The surface that this nanobody covered on the cold shock-like protein CspA, from Pseudomonadota, was a β-sheet face with exposed tryptophan and phenylalanine rings, bordered by loops carrying lysine and aspartate. All structures and effects on binding described here were computed by structure prediction, and none was measured in a laboratory.

Target sequence: MPTGTVKWFNDAKGFGFIQPDGGGPDAFAHFSAIEGEGFKSLKEGARVSFELNNGAKGLMATHILAERSAALPAQAAQDSPGPVT

Starting nanobody: QVQLVESGGGSVQAGGSLRLSCAASGNTFSIYGMGWFRQAPGKEREGVAALRLSNGATYYADSVKGRFTVSLDNAKNTVYLQMNSLKPEDTALYYCAASATKDSSNYLFEEVYDYWGQGTQVTVSA

This is the structural model for those sequences.
């Protein structure tokens, strides 16, 4: 599963770019390709997983999922399971 | 605001050449990319060629690589599209566009653009 880091995302315009891990061109990210409920947005520097589609005008990211670890406070123990209160 | 005026469209036979021009006026110091898009009847508008103004990087759709060349005249705030080896499938209304998005990684995506011209028709007969 391809992963990468959000380069930037403009909330007002609804698009941005993702830098895939391992190099290569940045992938265009439209808000409609973001999975989940509510307002579709990405935070600069967020870790994401996605599918890459190489189109006539360049790489596009689809099925974009933000990884949660970048949004949570740092924790001392690595054995804590997923989301907690 | 920015105004864009296209010129140079017309009719040619397949294999011919045309050169489109797009003059930008108004608040042009806020423009970071310029490009050409086209729309054939019944089709969605698609990116053709573009360039980043800060460093001259160019972007081309696969269908036009090797045939079309985008260039900039900085002194005139004018972008050109040289179209060689024209094919009937290049027939479309060609739009000039300008982007205020400074850090776009790719200027072929229509979503990146803020200002649009009215278009100039290119018709290529078999």
């Amino acid at each position: 599963m391809p992963t990468g880091t959000v380069k930037w995302f403009n909330d007002a315009k609804g698009f941005g770019f993702i830098q895939p891990d391992g190099g290569g061109p940045d992938a265009f990210a439209h808000f409609s390709a973001i999975e989940g409920e509510g307002f579709k947005s990405l935070k600069e520097g967020a870790r994401v997983s996605f599918e890459l589609n190489n189109g006539a005008k360049g790489l596009m990211a689809t099925h974009i999922l933000a990884e949660r670890s970048a949004a949570l406070p740092a924790q001392a123990a690595q054995d804590s399971p997923g989301p907690v209160t | 605001q920015v105004q864009l005026v296209e010129s140079g469209g017309g009719s040619v036979q397949a294999g011919g050449s045309l050169r489109l021009s797009c003059a930008a006026s108004g608040n042009t110091f806020s423009i970071y990319g310029m490009g050409w898009f086209r729309q054939a009847p019944g089709k969605e508008r698609e990116g053709v060629a573009a360039l980043r103004l800060s460093n001259g990087a160019t972007y081309y759709a696969d269908s036009v690589k090797g045939r079309f060349t985008v260039s900039l005249d900085n002194a005139k705030n004018t972008v050109y599209l040289q179209m060689n080896s024209l094919k009937p499938e290049d027939t479309a209304l060609y739009y000039c566009a300008a982007s205020a998005t400074k850090d776009s990684s790719n200027y072929l995506f229509e979503e990146v653009y803020d200002y649009w011209g009215q278009g100039t028709q290119v018709t290529v007969s078999a």

Residues are numbered sequentially along each chain, without an antibody numbering scheme. The starting binder used mainly its CDR3 loop, which lay across the target's Trp8, Phe15, Phe17 and Phe28. Each round added one mutation to the best design so far and was judged against that design.

In round 1, D103A in CDR3 gave a large predicted loss in binding. The binder's Asp103 had formed a backbone hydrogen bond with the target's Trp8, whereas the alanine variant could not be placed reliably. Because alanine keeps the backbone groups, the aspartate side chain may have helped indirectly, by shaping the loop.

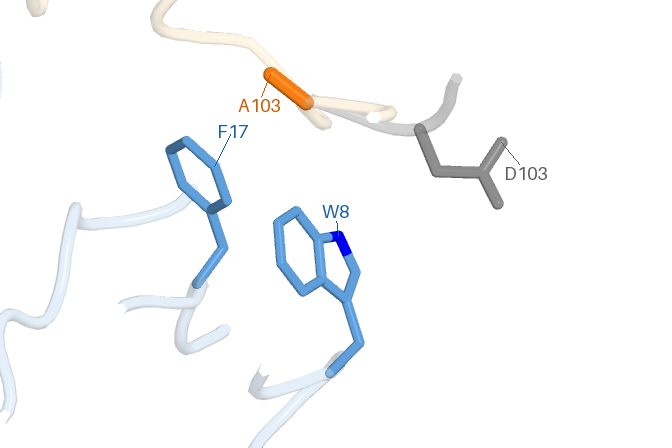
D103A with target Trp8 and Phe17; close-ups show the old side chain in gray, the new one in orange and target residues in blue. These views use one predicted model apiece and draw its polar contacts as dashes; the discussion ignores those that don't recur across predictions.

Round 2 tested Y32K in CDR1 and produced a predicted loss. The binder's Tyr32 had made no consistent contact with the target, and the lysine variant had no dependable binding mode. The contacts therefore did not explain the result.

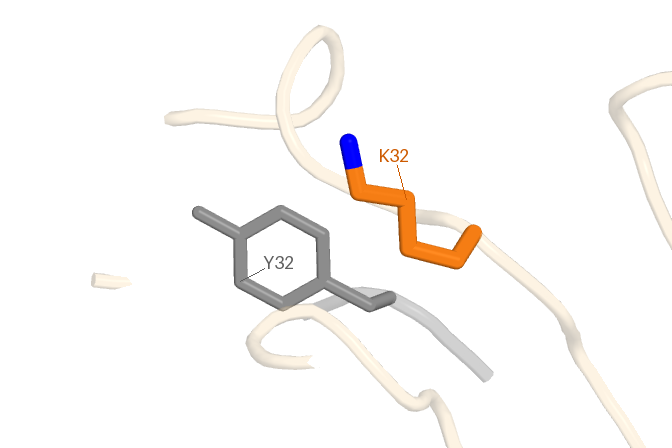
Y32K, with no target residue near enough to be drawn.

The CDR3 mutation T101N, in round 3, led to a predicted loss. The binder's Thr101 had rested against the target's Trp8 and Phe15 and hydrogen-bonded to Lys13. Asparagine can also form hydrogen bonds, but the modelled complex was too uncertain to show what it did in this sequence.

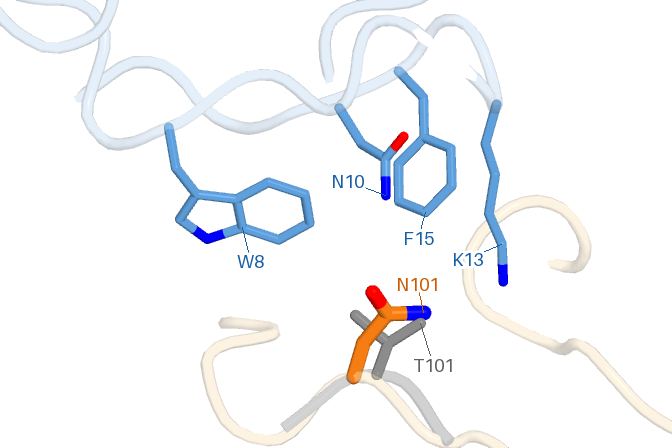
T101N beside target Trp8, Asn10, Lys13 and Phe15.

Round 4 introduced S105H in CDR3, at a large predicted loss. The binder's Ser105 had hydrogen-bonded to the target's Lys7 and Asp26 while lying against Phe17 and Asp26. With histidine no clear arrangement emerged, perhaps because the ring was too bulky for the space that the hydroxyl had occupied.

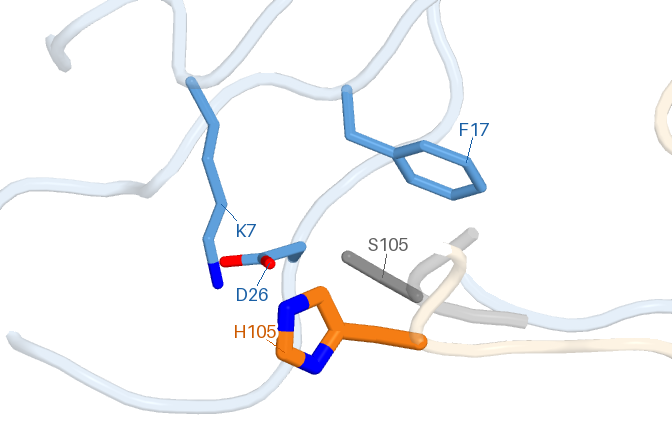
S105H with target Lys7, Phe17 and Asp26.

At the same position, S105K brought a large predicted loss in round 5. Lysine might in principle have paired with the target's Asp26, but the serine's hydrogen bonds gave way to a poorly defined complex. Its length, and a positive charge close to the target's Lys7, were plausible causes.

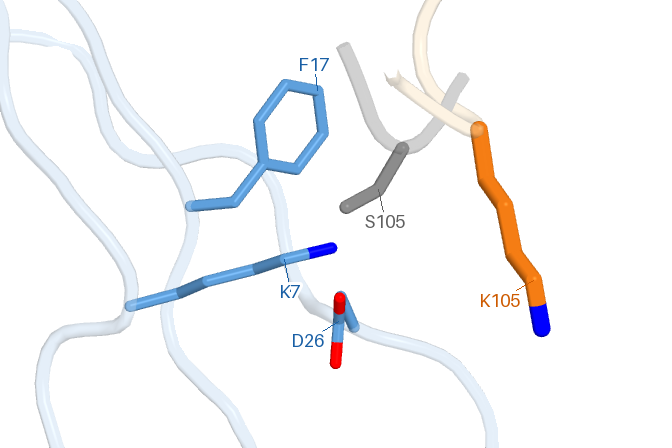
S105K overlaid on the earlier design's pose, with target Lys7, Phe17 and Asp26.

In round 6, S105A resulted in a predicted loss, milder than those with histidine and lysine. Alanine has no hydroxyl to offer the target's Lys7 or Asp26, and the binder's placement was again unsure. Together, the substitutions suggested that losing the hydroxyl was costly and that adding bulk cost more.

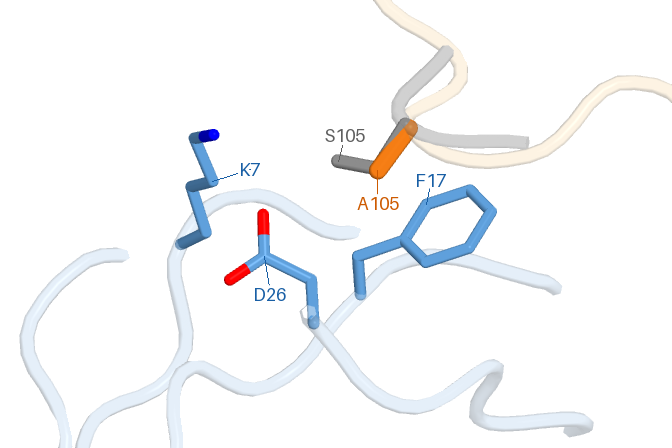
S105A near target Lys7, Phe17 and Asp26.

Round 7 made the CDR3 mutation D114L, and the predicted loss was large. The binder's Asp114 had formed a salt bridge with Lys13 in a target loop. Leucine is similar in size but uncharged, and the variant found no settled position, which suggested that the charge pair helped to anchor CDR3.

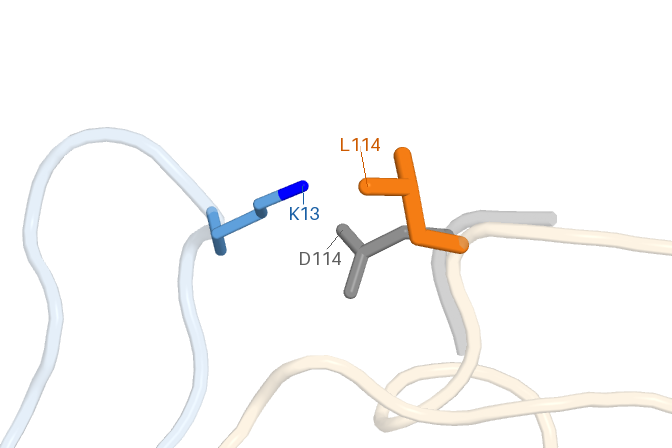
D114L with target Lys13.

With S104L in round 8, the outcome was a large predicted loss. The binder's Ser104, in CDR3, had only grazed the target's Trp8 and Phe17. Although leucine often suits aromatic neighbours, no trustworthy complex resulted, so the loop may have needed a small residue here. The starting nanobody remained the best design so far.

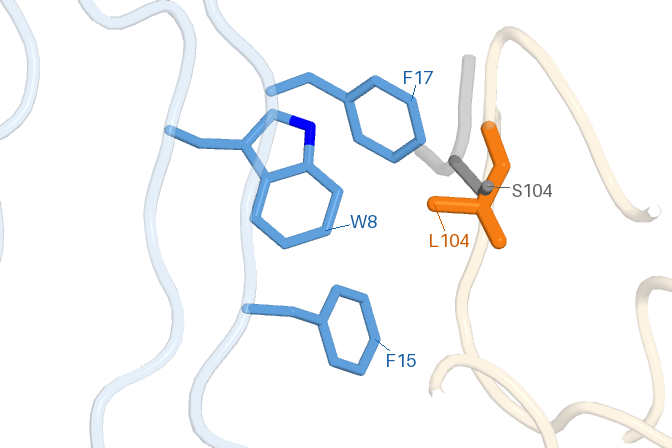
S104L beside target Trp8, Phe15 and Phe17.

Round 9 tested N106I in CDR3, which gave a large predicted gain and was carried forward. The binder's Asn106 had leaned on the target's Phe17 and hydrogen-bonded to the backbone of Lys57, yet Ile106 made no persistent target contact. Elsewhere, the binder's Tyr59 in CDR2 came to rest on the target's Lys57 and Gly58, and the binder's Ser104 settled against target Phe17. The binder's Thr101 lost its hydrogen bond to target Lys13, and Ser105 lost its bond to target Lys7 and its packing against Phe17. The benefit thus appeared to be indirect, possibly because the β-branched, nonpolar isoleucine favored a loop shape that seated other residues better.

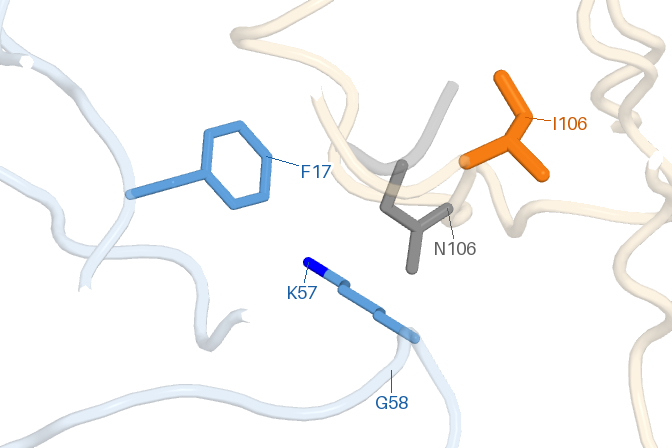
N106I with target Phe17, Lys57 and Gly58.

In round 10, adding F109I to the N106I design caused a large predicted loss. The binder's Phe109, in CDR3, had spanned the target's Phe28, Lys57, Gly58, Leu59 and Met60, and isoleucine no longer reached Gly58 or Leu59. The binder's Glu111 also withdrew from target Phe28 and His30, and Asp103 lost its backbone hydrogen bond to target Trp8. A restored bond from binder Thr101 to target Lys13 and new packing of binder Asp103 against target Lys7 evidently did not compensate.

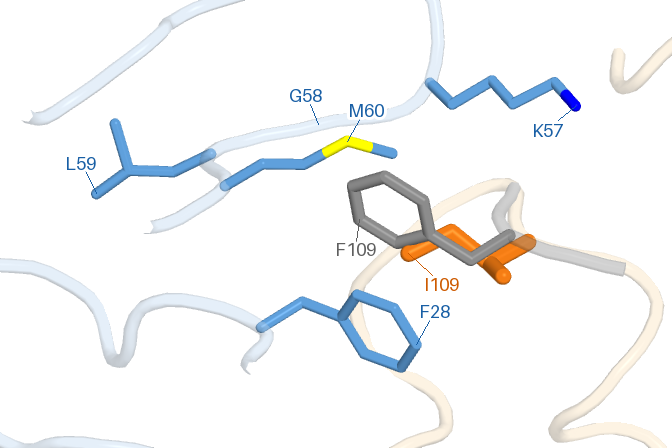
F109I among target Phe28, Lys57, Gly58, Leu59 and Met60.

The neighbouring mutation L108A, in round 11, produced a large predicted loss. The binder's Leu108 had lain along the target's Lys57, with a hydrogen bond joining their backbones. The alanine variant could not be positioned with confidence, suggesting that leucine's contact, probably with the nonpolar stem of the lysine, supported the backbone pairing.

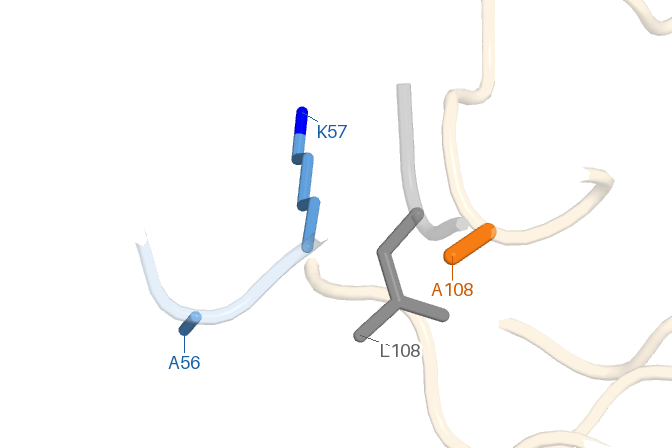
L108A next to target Ala56 and Lys57.

Round 12 applied T101N to the N106I design and yielded a predicted gain, making the double mutant the best design so far. In this background the binder's Thr101 had touched only the target's Trp8. Asn101 kept that contact, reached Phe15 and hydrogen-bonded to Lys13, restoring what threonine had provided at the start. This may explain the contrast with round 3: the longer amide side chain probably became useful only after N106I had shifted the interface.

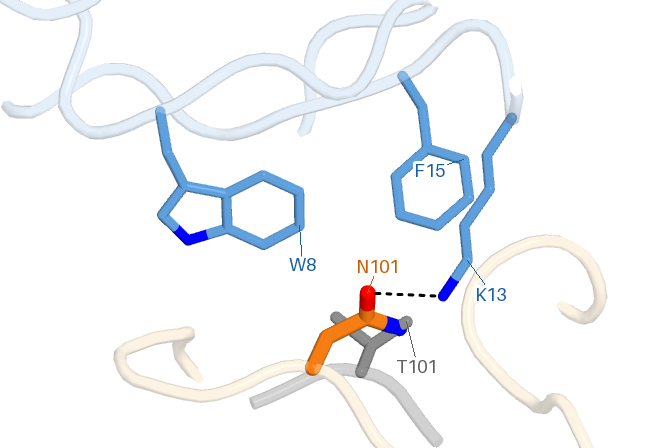
T101N with target Trp8, Lys13 and Phe15.

For D103W, in round 13, the result was a predicted loss. The binder's Asp103 had by then formed backbone hydrogen bonds with the target's Lys7 and Trp8, whereas tryptophan merely brushed Asp26. The binder's Tyr59 gained a hydrogen bond to the backbone of target Gly55, but Asn101 lost its bond to target Lys13. The large ring seemed to displace this part of the loop without finding an aromatic partner.

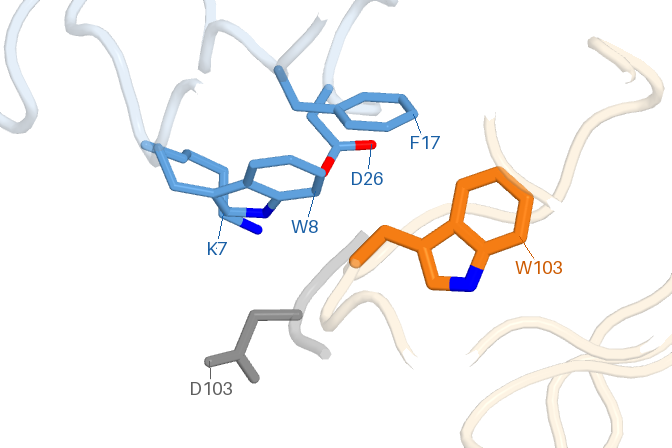
D103W with target Lys7, Trp8, Phe17 and Asp26.

Round 14 tried F109I on the double mutant and returned a large predicted loss. As before, isoleucine retained the target's Phe28, Lys57 and Met60 but gave up Gly58 and Leu59. The binder's Glu111 traded packing against target Phe28 for a hydrogen bond to His30, and the binder's Val112 parted from target Phe17. The apparent preference for a broad, flat ring therefore held in both backgrounds.

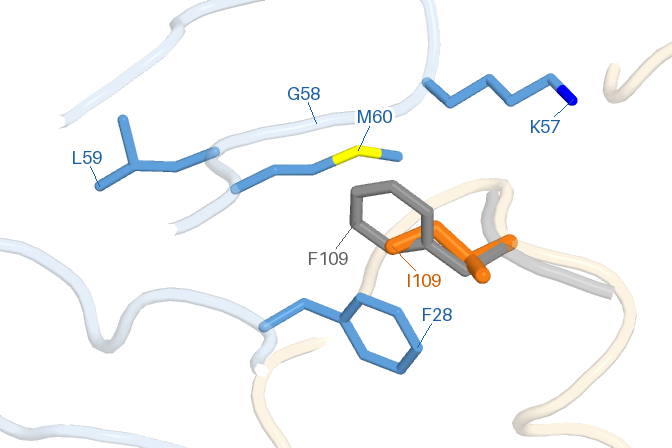
F109I beside target Phe28, Lys57, Gly58, Leu59 and Met60.

F109M followed in round 15, with a large predicted loss. Methionine touched the target's Phe28 and Lys57 but missed Gly58, Leu59 and Met60, which phenylalanine had covered. Hydrophobicity alone seemed insufficient, since neither a flexible chain nor a branched one matched the ring's reach.

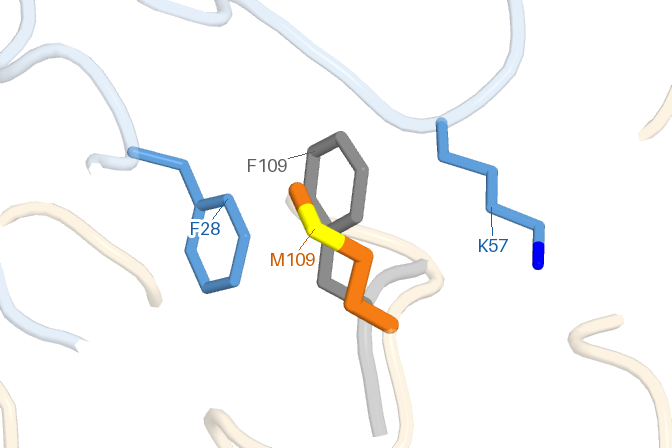
F109M with target Phe28 and Lys57, the old binder overlaid on the new pose.

In round 16, F109S incurred a large predicted loss. A small polar side chain replaced the ring that had bridged the target's Phe28 and the stretch from Lys57 to Met60, and the binding mode became uncertain. This fitted the inference that the position required a wide nonpolar surface.

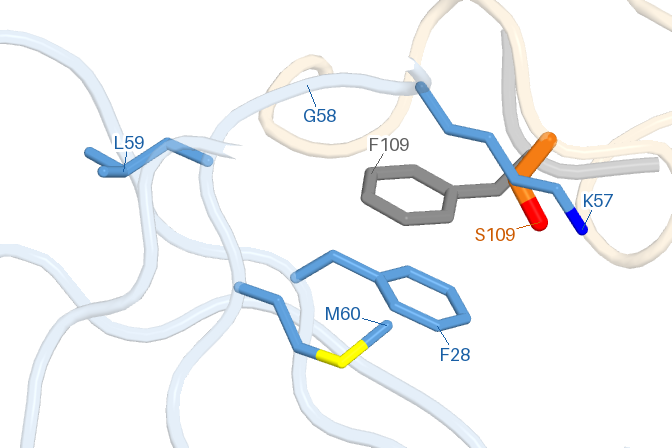
F109S overlaid on the earlier design's pose, with target Phe28, Lys57, Gly58, Leu59 and Met60.

The best design overall came from round 12 and combined N106I with T101N. It showed a large predicted gain over the starting nanobody, and its interface was modelled with confidence.

Final nanobody: QVQLVESGGGSVQAGGSLRLSCAASGNTFSIYGMGWFRQAPGKEREGVAALRLSNGATYYADSVKGRFTVSLDNAKNTVYLQMNSLKPEDTALYYCAASANKDSSIYLFEEVYDYWGQGTQVTVSA

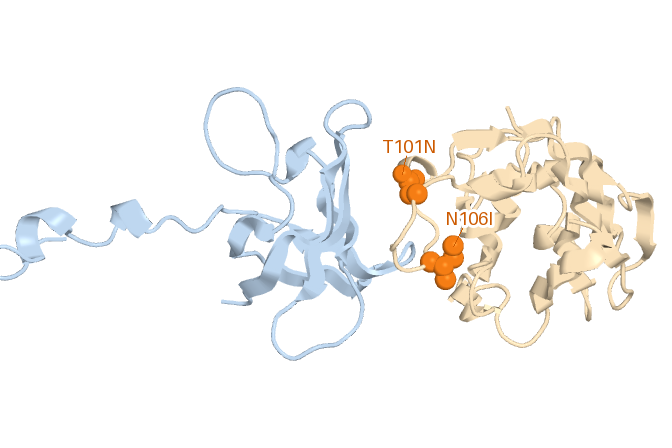
The whole final complex, with the target in pale blue, the binder in pale orange and the side chains changed by T101N and N106I as orange spheres.

Against this target, the predictions favored a CDR3 that covered the aromatic face and followed the segment from Lys57 to Met60. The binder's Phe109 was preferred to every replacement tried, and Leu108 was preferred to alanine beside target Lys57. The binder's Tyr107, Glu111 and Val112 added cover over the target's phenylalanines, and its Tyr59 lay against target Lys57 and Gly58, although these positions were never varied. Around the rim, the predictions favored polar binder residues: Asp114 opposite target Lys13, Asp103 for backbone bonds to target Lys7 and Trp8, and small serines at 104 and 105 near target Phe17 and Asp26.

Isoleucine was favored at binder position 106 despite having no lasting target contact, and asparagine at 101 was favored only once that isoleucine was present. The predictions argued against adding bulk at binder positions 103 to 105, trimming 103, 105 or 108 to alanine, removing the charge at 114 or the ring at 109, and replacing Tyr32 with lysine.